# Nanobody design against the nicotinate dehydrogenase small FeS subunit

The target was the nicotinate dehydrogenase small FeS subunit from Spirochaetota, possibly a single domain of it.

Target sequence: MNIEFFLNGNLQRIAITSVQRAFDVLVDQCGIKSLSEICPDSECSNCLILYDGRLVQSYILPAFLLRERHIETIENFTKSKEYGILSAEFDKEGLLSCAYCNNSLMLVAIHLIQRSLSPSWHEISDILASLHCSHIDPRAFADALSKVIQQLPIARKTP

Starting nanobody (both chains numbered sequentially): QVQLQESGGGLVQAGGSLRLSCTASGRTFSILTMGWFRQAPGKDREFVAAINLSVGNTDNAGSVKGRFTISRDNAKNTVYLQMNSLKPEDTAVYYCAAHPGSYLLFVFDFAYWGQGTQVTVSS

All structures, and all gains or losses in binding, were computed rather than measured.

## 1. G101->S + L104->I

Against the starting design, G101->S + L104->I likely lost on binding. In the binder's CDR3, G101 had only grazed target E72, while L104 had rested on target F77. The candidate could not be placed reliably, so the effects of the added hydroxyl and the shifted branch point could not be separated.

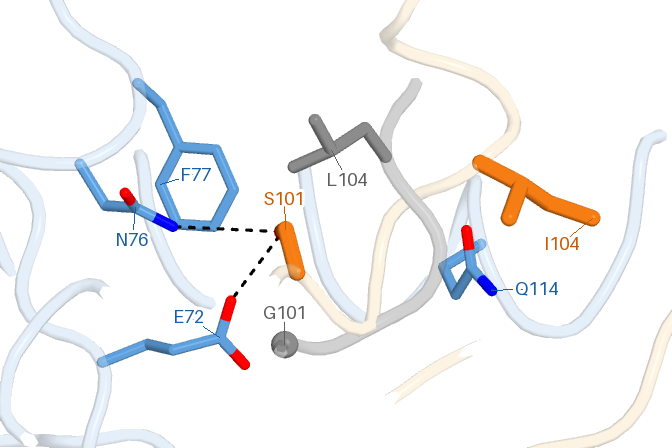
G101->S + L104->I near target E72, N76, F77 and Q114, with old side chains in gray, new ones in orange and target residues in blue. Dashes in these pictures mark polar contacts in a single prediction; the description keeps to bonds found in a majority of the models.

## 2. G101->N

Following G101->N, the modelled complex was less stable. The asparagine packed against target E72. Binder Y103 also reached target N76 and binder F106 reached target F77 and I110, although binder F29 left target E68. The added contacts did not explain the loss; the loop may have depended on glycine's backbone freedom.

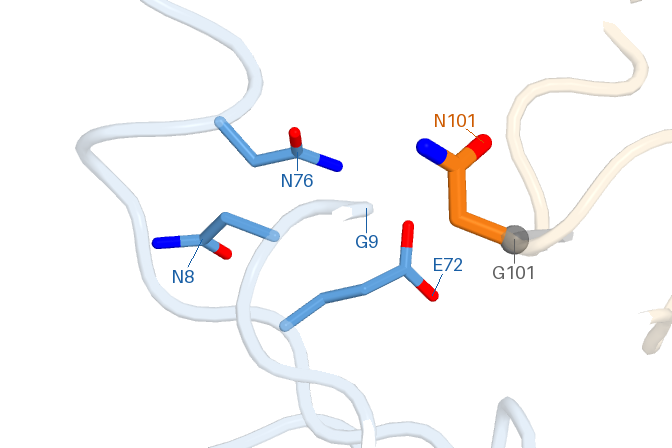
G101->N with target N8, G9, E72 and N76.

## 3. G101->T

Relative to the starting design, G101->T was likely very detrimental to binding. No dependable pose emerged. Threonine branches next to the backbone and restricts it, and together with the serine and asparagine candidates this suggested that the site beside target E72 suited glycine best.

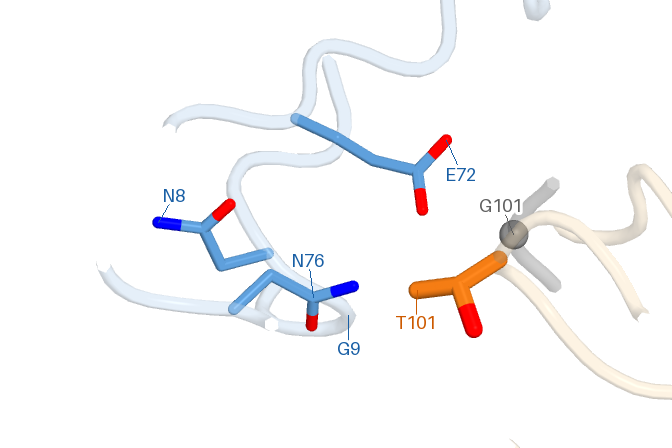
G101->T with target N8, G9, E72 and N76.

## 4. L105->T

With L105->T, predicted binding deteriorated. This CDR3 leucine had packed on I113 and Q114 in a target helix, whereas threonine made only a backbone hydrogen bond to target R156. That bond apparently did not make up for the lost nonpolar packing.

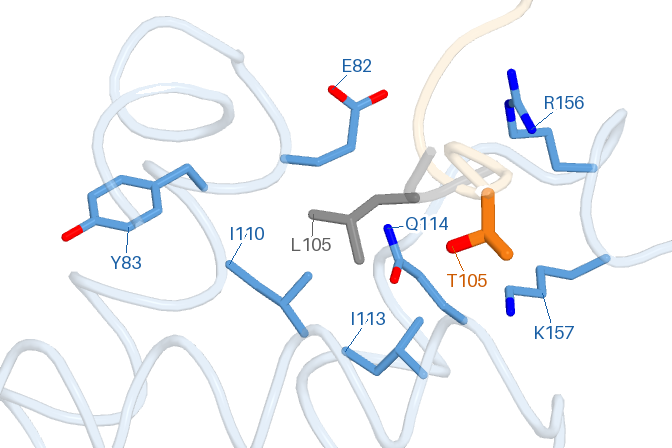
L105->T with target E82, Y83, I110, I113, Q114, R156 and K157.

## 5. L32->H + S54->H

Against the starting design, L32->H + S54->H likely lost heavily on binding. CDR1 L32 had lain against target D52 and H70, and CDR2 S54 had hydrogen-bonded to the same aspartate. Two imidazole rings may have crowded this shared site, but the binding mode was too uncertain to tell.

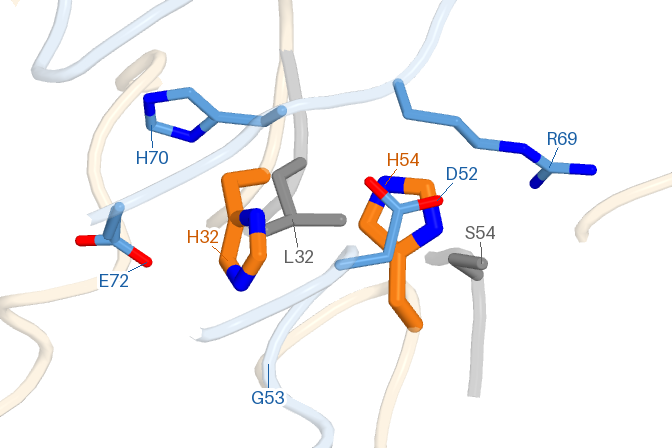
L32->H + S54->H with target D52, G53, R69, H70 and E72.

## 6. G101->T + L104->I

Following G101->T + L104->I, the complex was predicted to be less stable. The pair altered the CDR3 residues beside target E72 and F77 and gave no trustworthy pose. The loss was smaller than with G101->T alone, a difference that remained unexplained.

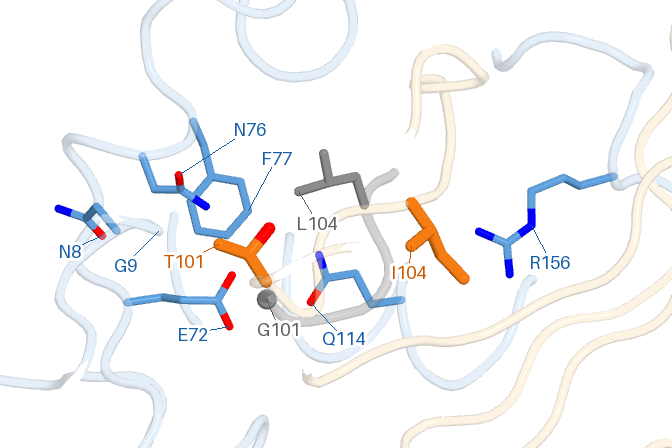
G101->T + L104->I with target N8, G9, E72, N76, F77, Q114 and R156.

## 7. Y103->N

Relative to the starting design, Y103->N was likely beneficial for binding. The CDR3 tyrosine had leaned on target R156, while asparagine packed against target F77 and Q114. Binder F29 lost its contact with target E68. The compact amide may have let the loop settle against the target's helices more easily than the ring had. This candidate became the best design so far.

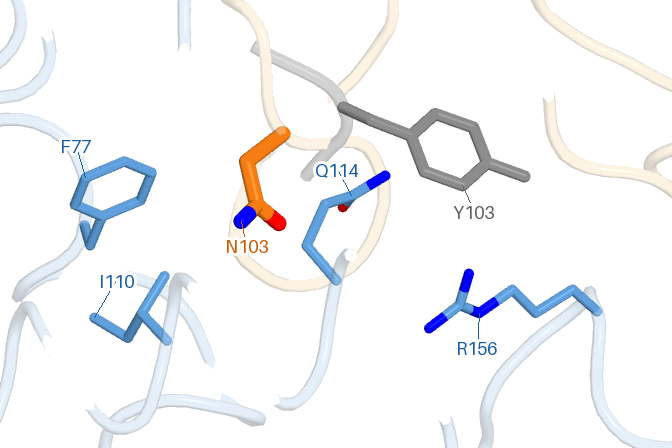
Y103->N with target F77, I110, Q114 and R156.

## 8. F29->L + V55->I

With F29->L + V55->I, predicted binding improved. In CDR1, L29 kept the packing on target F6 and the backbone hydrogen bond to target H70. In CDR2, I55 lay against target R54, as valine had. A closer nonpolar fit was plausible, but the unchanged partners did not show which replacement helped. Both were carried forward with N103.

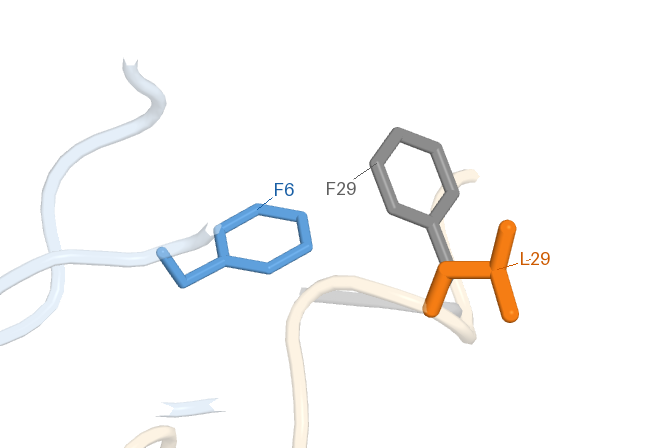
F29->L with target F6.

## 9. S54->P + V107->H

Against the best design so far, S54->P + V107->H likely lost by a wide margin on binding. Proline removed the CDR2 hydroxyl beside target D52 and constrained the backbone. Histidine put a polar ring where CDR3 V107 by now touched target F77. Either could have been responsible, and the candidate's position on the target was unresolved.

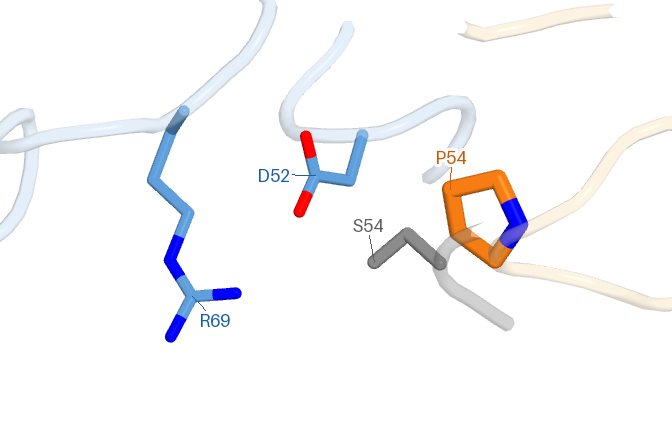
S54->P with target D52 and R69.

## 10. V107->I

Following V107->I, the modelled complex was about equally stable. The pose shifted, and the longer side chain met target E82 instead of F77. Binder L104 lost its backbone hydrogen bond to target Q114, and binder F106 left target L86 and I113. The contacts did not explain why these losses were tolerated. Valine was retained.

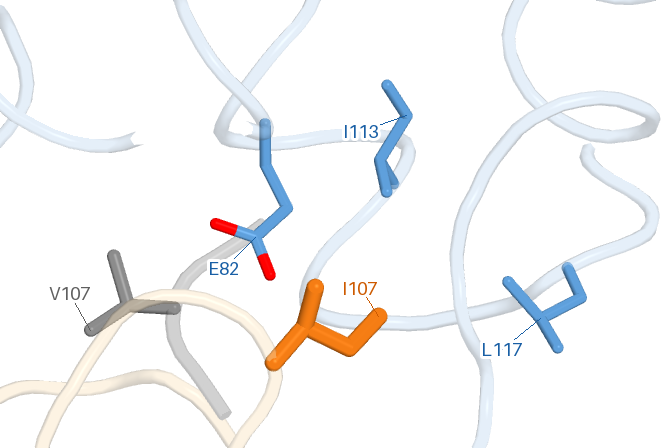
V107->I with target E82, I113 and L117, the old binder laid onto the new pose.

## 11. L29->I + F106->W

Relative to the best design so far, L29->I + F106->W was likely highly detrimental to binding. Binder I29 preserved the contacts with target F6 and H70. Binder F106 had nestled among target F77, E82, Y83, L86, I110 and I113, with a backbone hydrogen bond to S80; tryptophan lost F77, L86 and that bond.

The pose moved. Binder F108 gained target P153, but binder N52, P100 and N103 lost their links to target D52, G9 and Q114, respectively. The indole may have been too large for this mostly nonpolar pocket, although it was not tested alone.

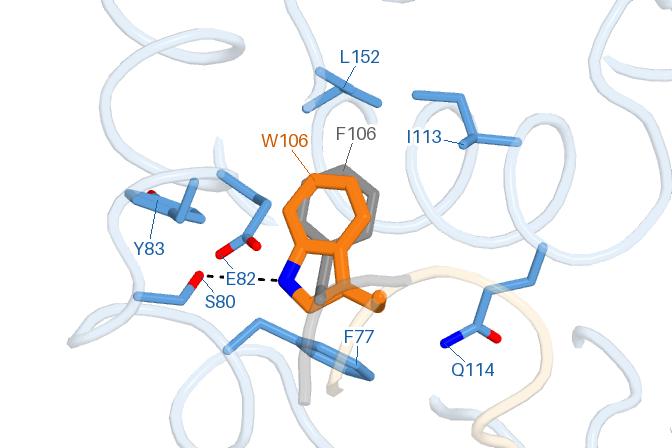
F106->W with target F77, S80, E82, Y83, I113, Q114 and L152.

## 12. L32->Y + I55->S

With L32->Y + I55->S, predicted binding deteriorated sharply. Tyrosine added bulk where CDR1 met target D52 and H70, and serine removed the CDR2 hydrocarbon that had lain along target R54. With no credible pose, neither replacement could be singled out.

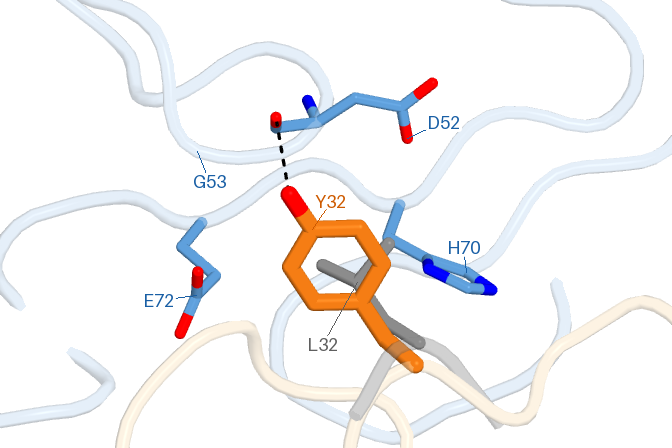
L32->Y with target D52, G53, H70 and E72.

## 13. L29->W + S30->A

Against the best design so far, L29->W + S30->A likely lost on binding. In CDR1, W29 spread over target E4, F5, F6, L11 and E68 and kept its backbone bond to H70, while A30 stayed on target F6. Binder P100 also reached F6, and binder N57 bonded to the backbone of target Q114.

However, binder N52 and S54 lost their hydrogen bonds to target D52, binder F106 left target Y83, and binder R27 approached the like-charged target R13. These costs apparently outweighed the broader CDR1 packing.

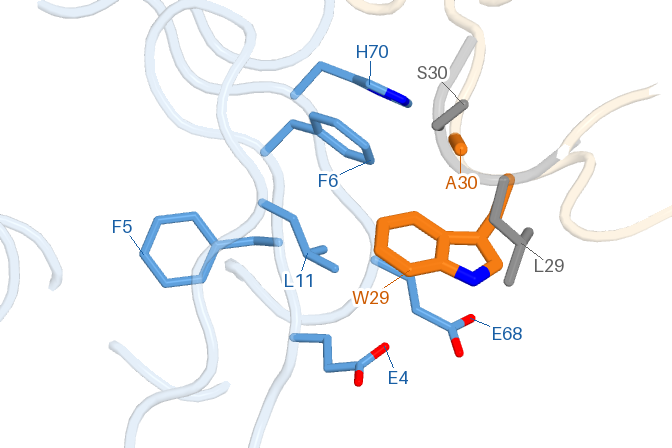
L29->W + S30->A with target E4, F5, F6, L11, E68 and H70.

## 14. L32->I + N103->S

Following L32->I + N103->S, the complex was predicted to be much less stable. Binder I32 still touched target D52 and H70. Binder S103 packed on target Q114 and made a backbone hydrogen bond to it, but no longer reached F77. Binder L104 lost its own bond to Q114, and binder F106 left target Y83. Binder L105 and W113 gained contacts with target L117 and P159, respectively. The changes suggested a poorer CDR3 fit, though a cost from I32 could not be excluded.

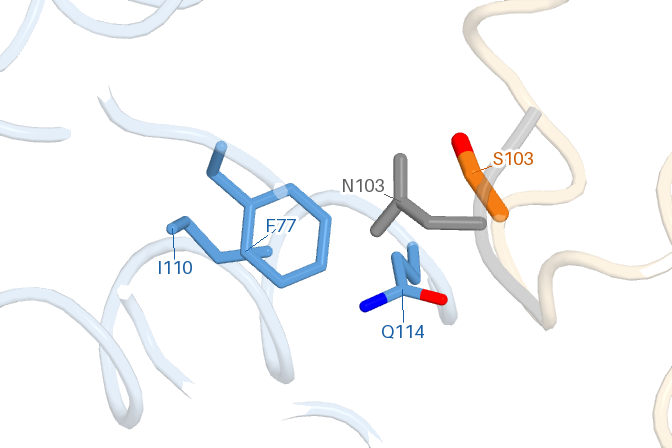
N103->S with target F77, I110 and Q114.

## 15. H99->R + L105->I

Relative to the best design so far, H99->R + L105->I was likely beneficial for binding. Neither histidine nor arginine at CDR3 position 99 made a lasting contact with the target. Binder L105 had by then packed on target I113, I154 and R156, and I105 kept only the two isoleucines. Its shape may have suited that nonpolar patch, or R99 may have acted indirectly; the contacts did not settle this. Both replacements were kept.

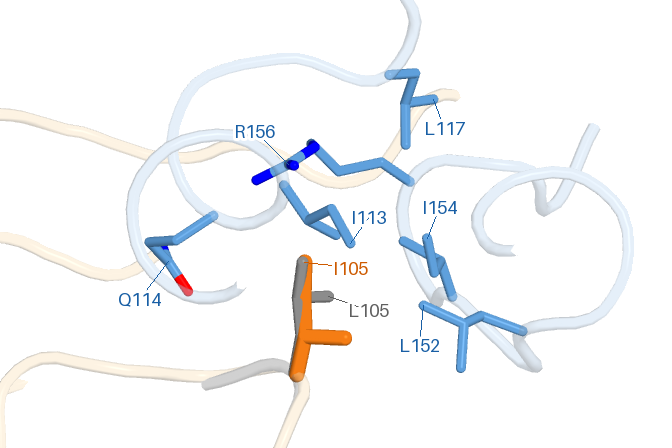
L105->I with target I113, Q114, L117, L152, I154 and R156.

## 16. D59->V

With D59->V, predicted binding deteriorated greatly. The CDR2 aspartate had packed against target R156 and formed a salt bridge with it. Valine merely brushed target Q114, and binder L104 lost its backbone hydrogen bond to that glutamine. As a lone replacement, this pointed to the charge pair as an important anchor.

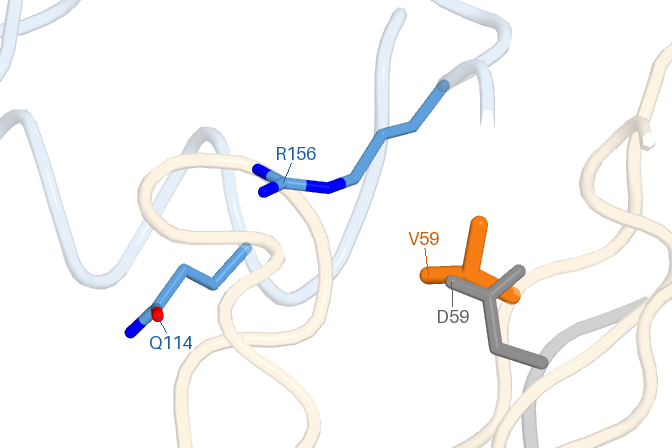
D59->V with target Q114 and R156.

## 17. L32->E + I105->V

Against the best design so far, L32->E + I105->V likely lost badly on binding. Glutamate brought a negative charge to the CDR1 position beside target D52, and valine shortened the CDR3 side chain that had met target I113 and I154. Repulsion and poorer packing were both possible, but no reliable pose was available to distinguish them.

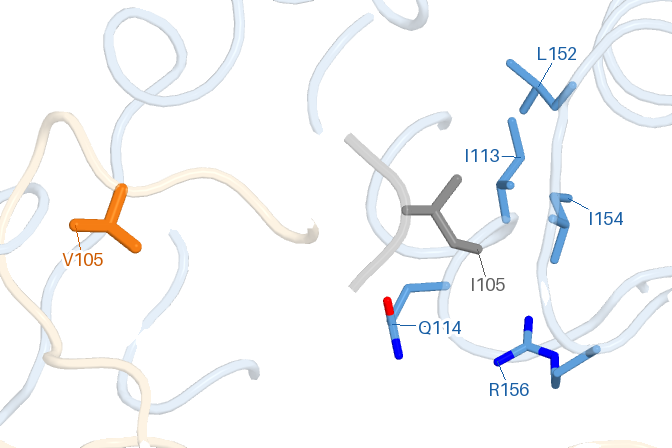
I105->V with target I113, Q114, L152, I154 and R156, the variant laid onto the earlier design's pose.

## 18. P100->V

Following P100->V, the predicted complex was far less stable. The CDR3 proline had packed on G9 in a target loop, and the valine candidate could not be positioned with confidence. Since valine is similar in size and also nonpolar, the loss may have reflected proline's role in fixing the loop's shape.

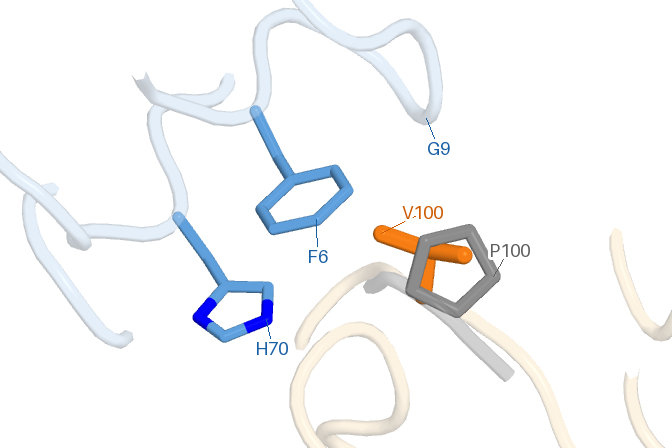
P100->V with target F6, G9 and H70.

## Final design

The best design overall was candidate 15, carrying F29->L + V55->I + H99->R + Y103->N + L105->I. It was predicted to bind far better than the starting nanobody, and its interface was modelled with confidence.

Final sequence: QVQLQESGGGLVQAGGSLRLSCTASGRTLSILTMGWFRQAPGKDREFVAAINLSIGNTDNAGSVKGRFTISRDNAKNTVYLQMNSLKPEDTAVYYCAARPGSNLIFVFDFAYWGQGTQVTVSS

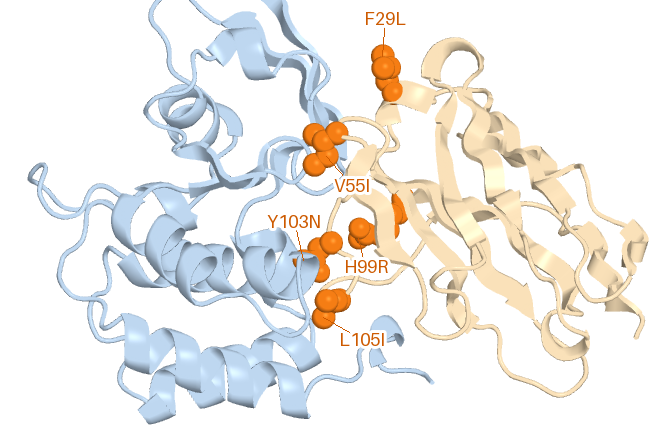
The whole final complex, with the target in pale blue, the binder in pale orange and side chains that differ from the start as orange spheres.

## What the predictions favored

On the target's helical face, the predictions favored a closely fitting CDR3. Binder F106 occupied the pocket around target F77, Y83, L86, I110 and I113, and a branched nonpolar residue at 105 covered target I113 and I154. Asparagine at 103 met target F77 and Q114, the backbone of binder L104 bonded to Q114, and position 107 accepted valine or isoleucine. Binder P100 and G101 appeared to shape the loop next to S102, which hydrogen-bonded to target E72.

Elsewhere, the predictions favored an acidic residue at binder 59 opposite target R156, and binder N52 and S54 as hydrogen-bond partners for target D52. Aliphatic side chains completed the interface: binder L29 beside target E68 with its backbone bonded to H70, binder L32 on target D52 and H70, and binder I55 on target R54.

The clearest changes to avoid were replacing binder G101, putting valine at 59 or 100, and putting threonine at 105. Candidates that altered binder L32 or S54, or carried tryptophan at 29 or 106, also had weaker predicted binding, though always alongside a second replacement. Added contacts alone were a poor guide, and the predictions generally favored designs that kept the CDR3 fit and the polar anchors intact.